Student: The target is ubiquitin-related modifier 1 from Yarrowia: MQITVEFSGGLETAFDGNKKHVLDVPEGSSVNWLLHHMVETLMPDHKREEGKNIFLQDESVRPGVLVLINDSDWELEGEDQYILQPRDVIIFASTLHGG

The starting nanobody, numbered sequentially, is: QVQLVESGGGLVQPRGSLRLSCAASGFTVRHAVMSWYRQAPGKEREMVSTIGDGGGGENYSDSVKGRFTISRDNAKNTVYLHMNSLKPEDTAVYYCNAHYYSGNPWGQGTQVTVSS

Backbone model:
Amino acid sequence: MQITVEFSGGLETAFDGNKKHVLDVPEGSSVNWLLHHMVETLMPDHKREEGKNIFLQDESVRPGVLVLINDSDWELEGEDQYILQPRDVIIFASTLHGG
Amino acid sequence: QVQLVESGGGLVQPRGSLRLSCAASGFTVRHAVMSWYRQAPGKEREMVSTIGDGGGGENYSDSVKGRFTISRDNAKNTVYLHMNSLKPEDTAVYYCNAHYYSGNPWGQGTQVTVSS
Repeated sequence: MQITVEFSGGLETAFDGNKKHVLDVPEGSSVNWLLHHMVETLMPDHKREEGKNIFLQDESVRPGVLVLINDSDWELEGEDQYILQPRDVIIFASTLHGG
Repeated sequence: QVQLVESGGGLVQPRGSLRLSCAASGFTVRHAVMSWYRQAPGKEREMVSTIGDGGGGENYSDSVKGRFTISRDNAKNTVYLHMNSLKPEDTAVYYCNAHYYSGNPWGQGTQVTVSS
């Protein structure tokens, strides 16, 4: 099934500056599966450790990363255990400022 | 080495039952989307059932709903397909498939034959 992922607030630097990605993912996959899939398939091998460090902590997104699932804060949808649906739009935005 | 090995296929009478097993090695089934597909002679491979990572997101094709059940045993790193009320049209080679973070392995298949 097809979904869209968008990055902003500097997170796109972990994905070669590409802000929008259209992905084909298996039915039944969770957002947690999606996080790890993107690290392993969308981050370049030589930058993967650095990119993972700005995106993930403790197997989920870092504190200060806002996650929207179809314009709703993922906390309302079950966070990283949300089961992806066809045509979902998942937005990851860093809210970190200099400090 | 990543591997999926199916077992439990065989010859069964109509309305009979079978349990297929898919043993995984080289990755943990808990972190993968696990699926069963089947292919009858002269037909395209079709999805039968899927179970999501973490155990949610079970899905079934219309042709098997209410008759087949997918399940996962994380301790044995194994996925099952419990098949009940079998029909001749269920005759096929059944394949296990996984989508783990960066890999998509297939098993070799196990034959299920339902004869009158």

Tutor: Every structure and binding outcome here comes from computation rather than measurement.

Student: What happens with glycine 54 to leucine in the nanobody's CDR2?

Tutor: Gly54 has no stable contact with the target. Computed binding is essentially unchanged, so the starting design remains the current lead. Leucine rests against target Ser30 and Gln81, but binder Ser102 loses its hydrogen bond to target Glu40, perhaps cancelling any benefit.

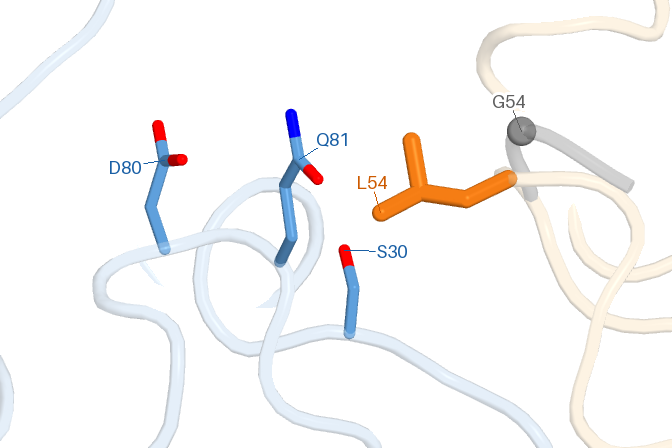
Glycine 54 to leucine near Ser30, Asp80 and Gln81, with old side chains gray, new ones orange and target residues blue. In every panel, a dashed line is a polar contact in that particular model; only those that persist from model to model count as bonds in the text.

Student: What about asparagine 59 to aspartate with tyrosine 100 to asparagine?

Tutor: Asn59 in CDR2 hydrogen-bonds to target Glu27, while Tyr100 in CDR3 grazes target Trp33. Predicted affinity falls sharply, and the mutant cannot be placed reliably. Aspartate may repel Glu27, though either substitution could be responsible.

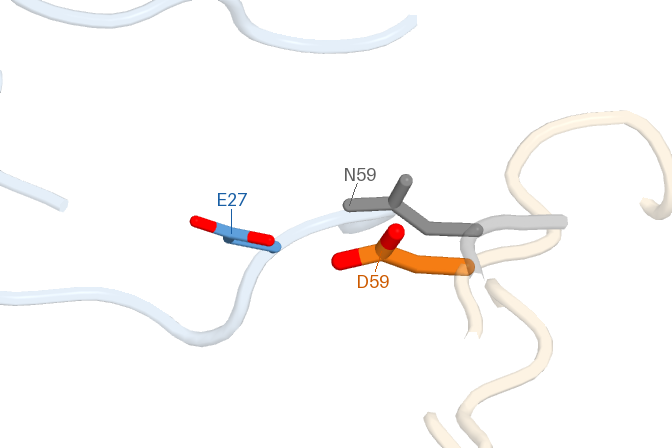
Asparagine 59 to aspartate beside target Glu27.

Student: And glycine 52 to asparagine with aspartate 53 to tyrosine?

Tutor: In CDR2, Gly52 brushes target Gly28. Asp53 hydrogen-bonds to target Ser30, including its backbone, and lies against target Trp33. Computed binding goes down steeply, leaving no dependable pose. Larger side chains may crowd this spot and disrupt the Ser30 bonds.

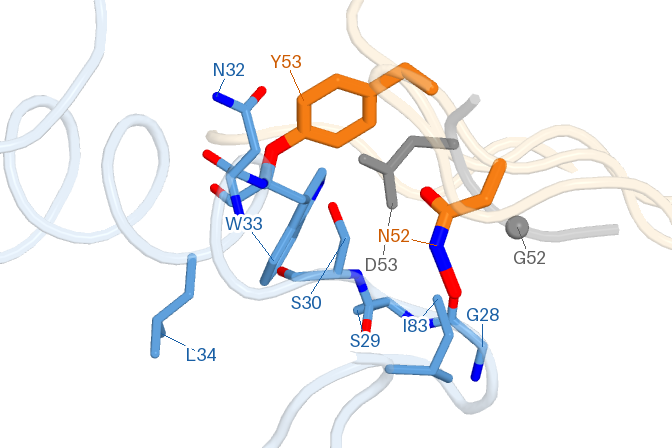
Aspartate 53 to tyrosine and glycine 52 to asparagine near target Gly28, Ser30 and Trp33.

Student: In CDR3, how about histidine 99 to asparagine, tyrosine 101 to phenylalanine and serine 102 to lysine?

Tutor: His99 touches target Pro26, with a backbone hydrogen bond to Trp33. Tyr101 lies against the target's helical Trp33, His36 and Glu40, with a backbone bond to His37. Ser102 touches and hydrogen-bonds to Glu40. The decrease in predicted affinity is large, and the pose is uncertain. Lysine could in principle pair with Glu40, but altering three contact residues may disturb the loop's fit.

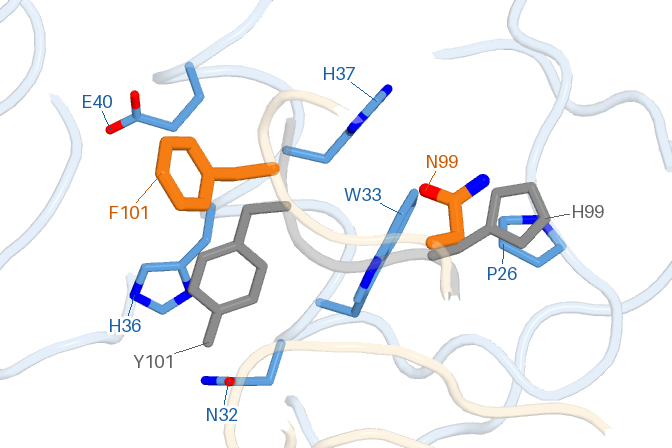
Tyrosine 101 to phenylalanine and histidine 99 to asparagine near target Pro26, Trp33, His36 and Glu40.

Student: Suppose we combine aspartate 53 to glutamine, glycine 57 to histidine and tyrosine 100 to arginine?

Tutor: Asp53 holds target Ser30, while Gly57 and Tyr100 only skim target Gly28 and Trp33, respectively. Predicted affinity falls a long way, and no convincing arrangement emerges. Glutamine, longer and uncharged, may miss the Ser30 bonds, though its effect is not isolated.

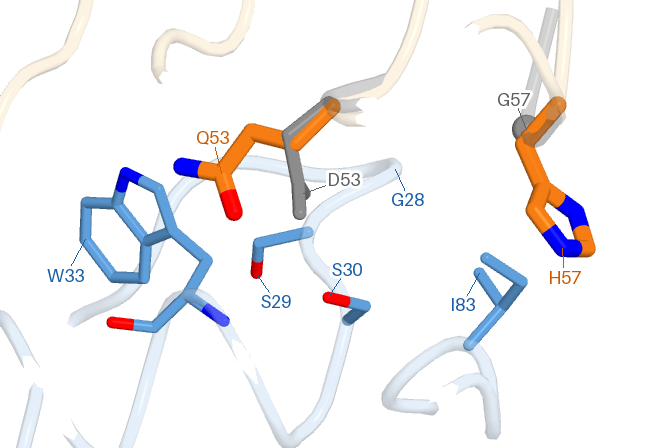
Aspartate 53 to glutamine and glycine 57 to histidine, overlaid on the lead's pose near target Gly28, Ser30 and Trp33.

Student: What does glycine 54 to leucine do alongside glycine 55 to arginine?

Tutor: Neither CDR2 glycine makes a lasting contact. Computed binding goes up, and this mutant becomes the current lead. Leu54 now meets target Asn32, Arg55 hydrogen-bonds to target Gln81, and binder Ser102 adds a backbone bond to target Glu40. Since leucine alone made little difference, the long, hydrogen-donating arginine seems to matter, by itself or in partnership with it.

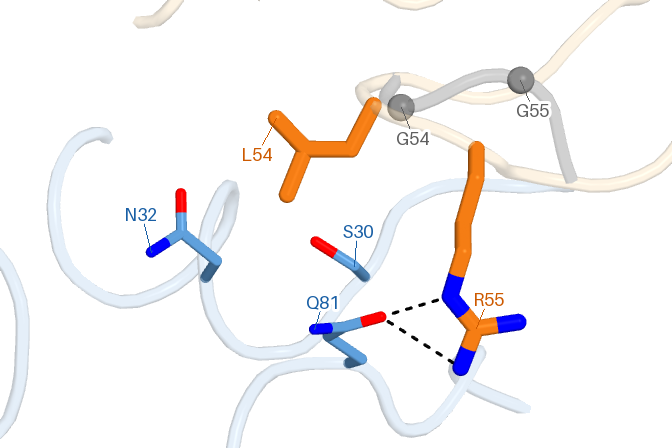
Glycine 54 to leucine and glycine 55 to arginine near target Ser30, Asn32 and Gln81.

Student: How about aspartate 53 to asparagine, tyrosine 101 to valine and serine 102 to arginine?

Tutor: These residues engage the target's Ser30 and the helix from Trp33 to Glu40. Predicted affinity decreases greatly, with no trustworthy pose. Losing aspartate's charge, removing the aromatic ring and enlarging the serine could each contribute.

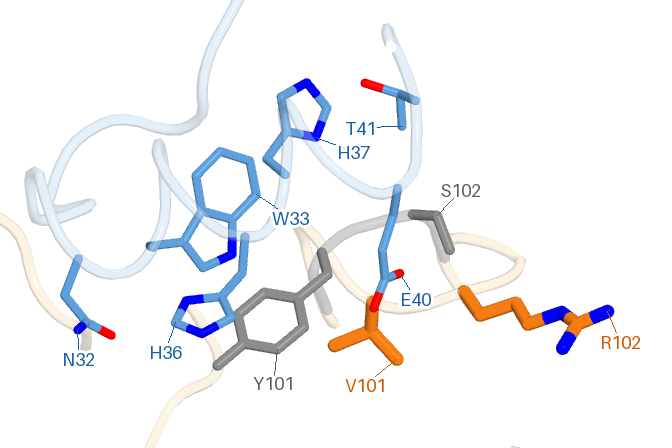
Tyrosine 101 to valine and serine 102 to arginine, overlaid on the lead's pose near target Trp33, His36 and Glu40.

Student: And glycine 103 to leucine alone?

Tutor: Gly103 in CDR3 has no consistent target partner. Predicted affinity rises, so Leu103 joins the current lead. It has no consistent partner either, so contacts do not explain the gain. Replacing a flexible glycine might steady the loop.

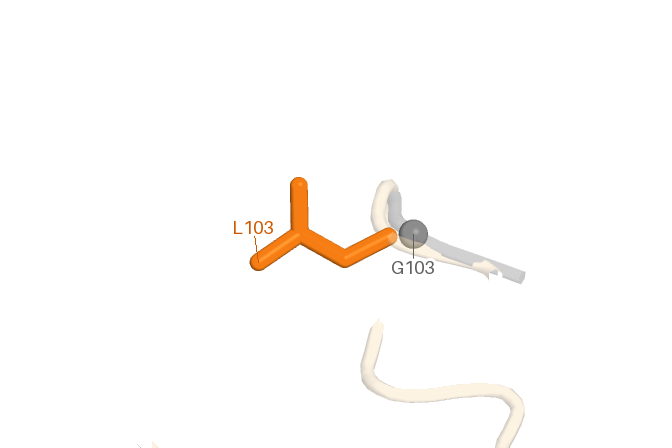
Glycine 103 to leucine, with no target residue close enough to draw.

Student: What comes of histidine 31 to lysine, glycine 57 to valine and glutamate 58 to proline?

Tutor: His31 in CDR1 lightly touches target Asn32 and Trp33. In CDR2, Gly57 now grazes target Ile83, and Glu58 has no regular contact. Predicted affinity increases, and all three enter the current lead. Lys31 forms a salt bridge with target Glu59, Val57 packs against Ile83, and Pro58 makes no steady contact. Charge pairing and hydrophobic packing are plausible reasons, but their shares cannot be separated.

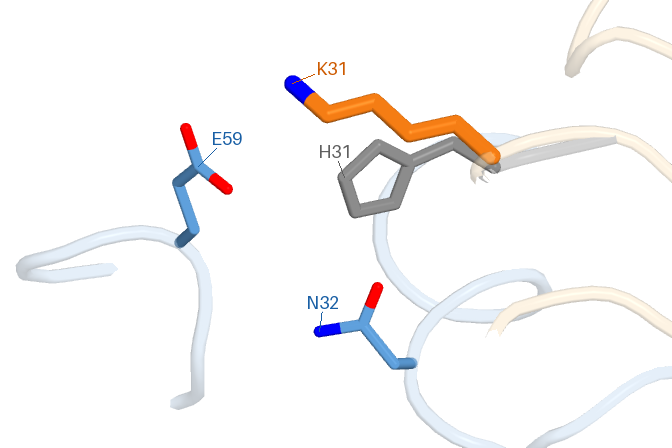
Histidine 31 to lysine near target Asn32 and Glu59.

Student: What about valine 33 to threonine with serine 102 to lysine?

Tutor: Val33 in CDR1 sits against target Pro26 and Ser29, and Ser102 bonds to target Glu40. Computed binding goes far down, and the placement becomes unreliable. Threonine's hydroxyl may suit the nonpolar proline ring poorly, or lysine may be too long for serine's spot.

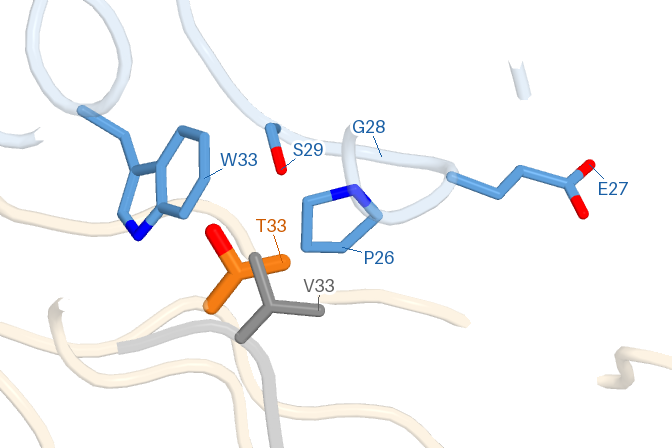
Valine 33 to threonine near target Pro26, Ser29 and Trp33.

Student: And glycine 52 to leucine, asparagine 59 to glutamate and serine 102 to tyrosine?

Tutor: The originals brush target Gly28, bond to target Glu27 and bond to target Glu40, respectively. There is a steep fall in predicted affinity, without a credible pose. Glutamate may repel Glu27, and the two bulky replacements may not fit.

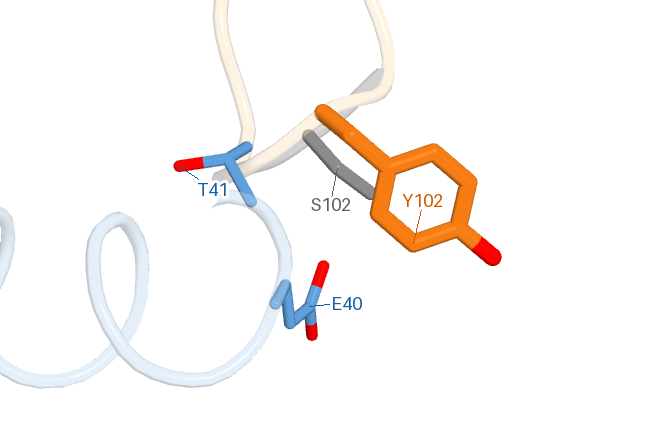
Serine 102 to tyrosine, overlaid on the lead's pose near target Glu40 and Thr41.

Student: How do valine 57 to tyrosine, histidine 99 to isoleucine and tyrosine 101 to tryptophan fare?

Tutor: Val57 contacts target Ile83, His99 meets target Pro26 and Trp33, and Tyr101 covers the helix. Predicted affinity decreases markedly, and the model settles on no clear pose. Reshaping three packing residues together probably spoils the fit.

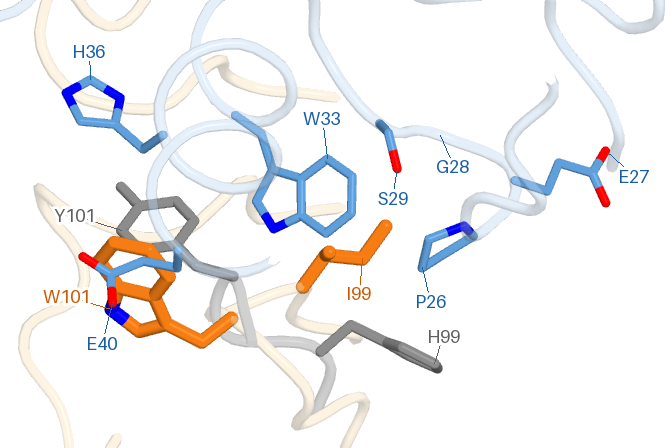
Tyrosine 101 to tryptophan and histidine 99 to isoleucine near target Pro26, Trp33, His36 and Glu40.

Student: What of glycine 52 to serine, asparagine 59 to alanine and tyrosine 101 to phenylalanine?

Tutor: Gly52 skims target Gly28, Asn59 bonds to target Glu27, and Tyr101 lies along the helix. Computed binding goes down heavily. Ser52 presses against Gly28, Ala59 loses touch with the target, and Phe101 keeps tyrosine's contacts. The missing Glu27 bond is a likely cause, though serine's bulk or the lost tyrosine hydroxyl could matter.

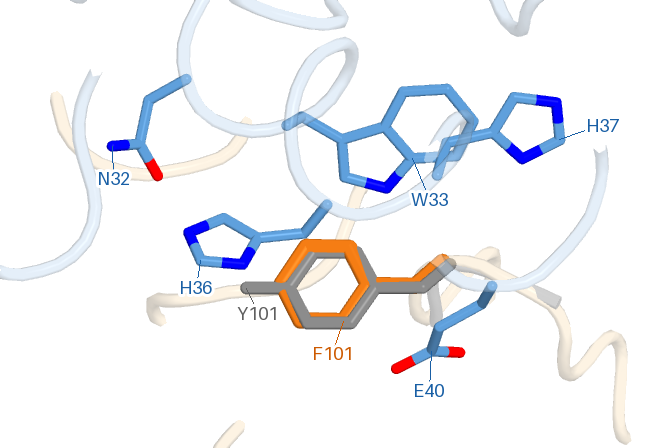
Tyrosine 101 to phenylalanine near target Trp33, His36, His37 and Glu40.

Student: And leucine 54 to isoleucine?

Tutor: Leu54 rests on target Asn32. Predicted affinity falls. Isoleucine still touches Asn32, so the contacts offer no explanation, but branching nearer the backbone may suit this loop less well.

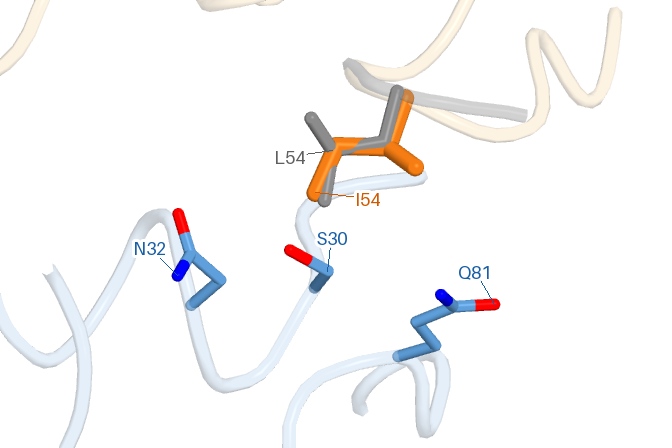
Leucine 54 to isoleucine near target Ser30, Asn32 and Gln81.

Student: What about leucine 54 to valine?

Tutor: This replaces the same partner of target Asn32. Predicted affinity falls much further. Valine loses Asn32 and only brushes target Gln81, probably because it shares isoleucine's branching and is also shorter.

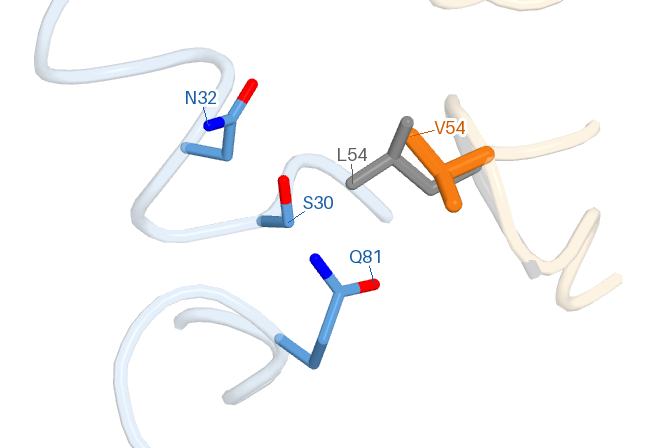
Leucine 54 to valine near target Ser30, Asn32 and Gln81.

Student: And lysine 31 to arginine, tyrosine 101 to asparagine and serine 102 to aspartate?

Tutor: Lys31 pairs with target Glu59, Tyr101 spans the helix, and Ser102 bonds to target Glu40. Computed binding goes down. Arg31 makes only glancing contacts, without the salt bridge. Asn101 keeps the His37 backbone bond and Glu40 contact but loses Trp33 and His36. Asp102 brings its negative charge beside Glu40. All three could contribute.

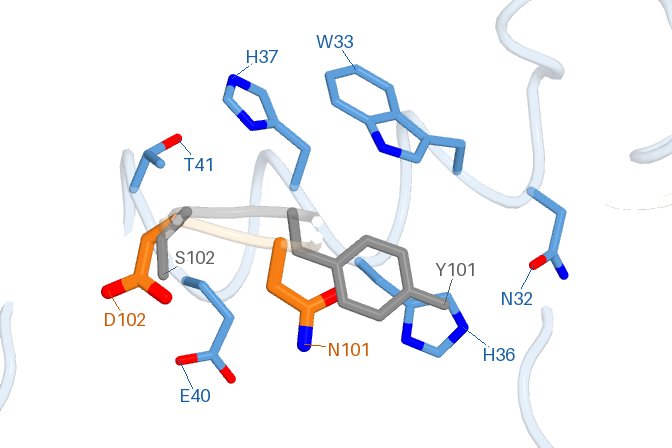
Tyrosine 101 to asparagine and serine 102 to aspartate near target Trp33, His36, His37 and Glu40.

Student: Which design comes out best?

Tutor: The current lead, carrying Lys31, Leu54, Arg55, Val57, Pro58 and Leu103, has a confidently modelled interface and far higher predicted affinity than the start: QVQLVESGGGLVQPRGSLRLSCAASGFTVRKAVMSWYRQAPGKEREMVSTIGDLRGVPNYSDSVKGRFTISRDNAKNTVYLHMNSLKPEDTAVYYCNAHYYSLNPWGQGTQVTVSS

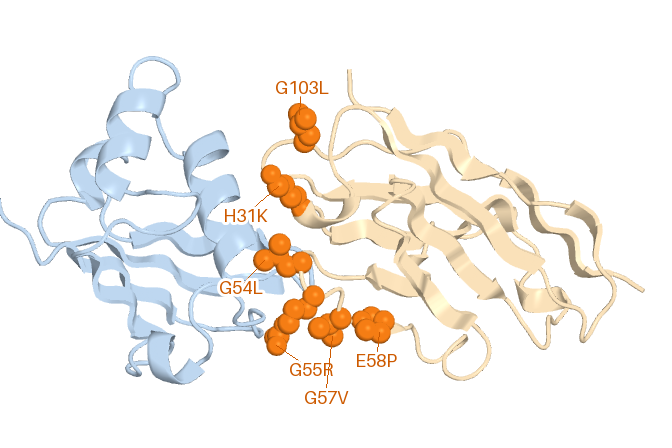
The final complex, with the target pale blue, the binder pale orange and the substituted side chains as orange spheres.

Student: So what does this target want from a binder?

Tutor: The predictions favor keeping the original core. That means nonpolar Val33 and the His99 ring against target Pro26, Asp53 bonding to target Ser30, neutral Asn59 bonding to target Glu27, aromatic Tyr101 along the helix, and small, polar Ser102 at target Glu40. These were only changed in combinations, so their individual importance is inferred.

Around that core, they favor lysine at 31 for target Glu59, leucine at 54 for target Asn32 and a compact hydrophobic residue at 57 for target Ile83. Arg55, Pro58 and Leu103 belong to the favored design too, although none holds a steady contact in the final model. The predictions argue against isoleucine or valine at 54 and, more tentatively, against negative charges facing target Glu27 or Glu40 and extra bulk at binder positions 52, 53 and 102.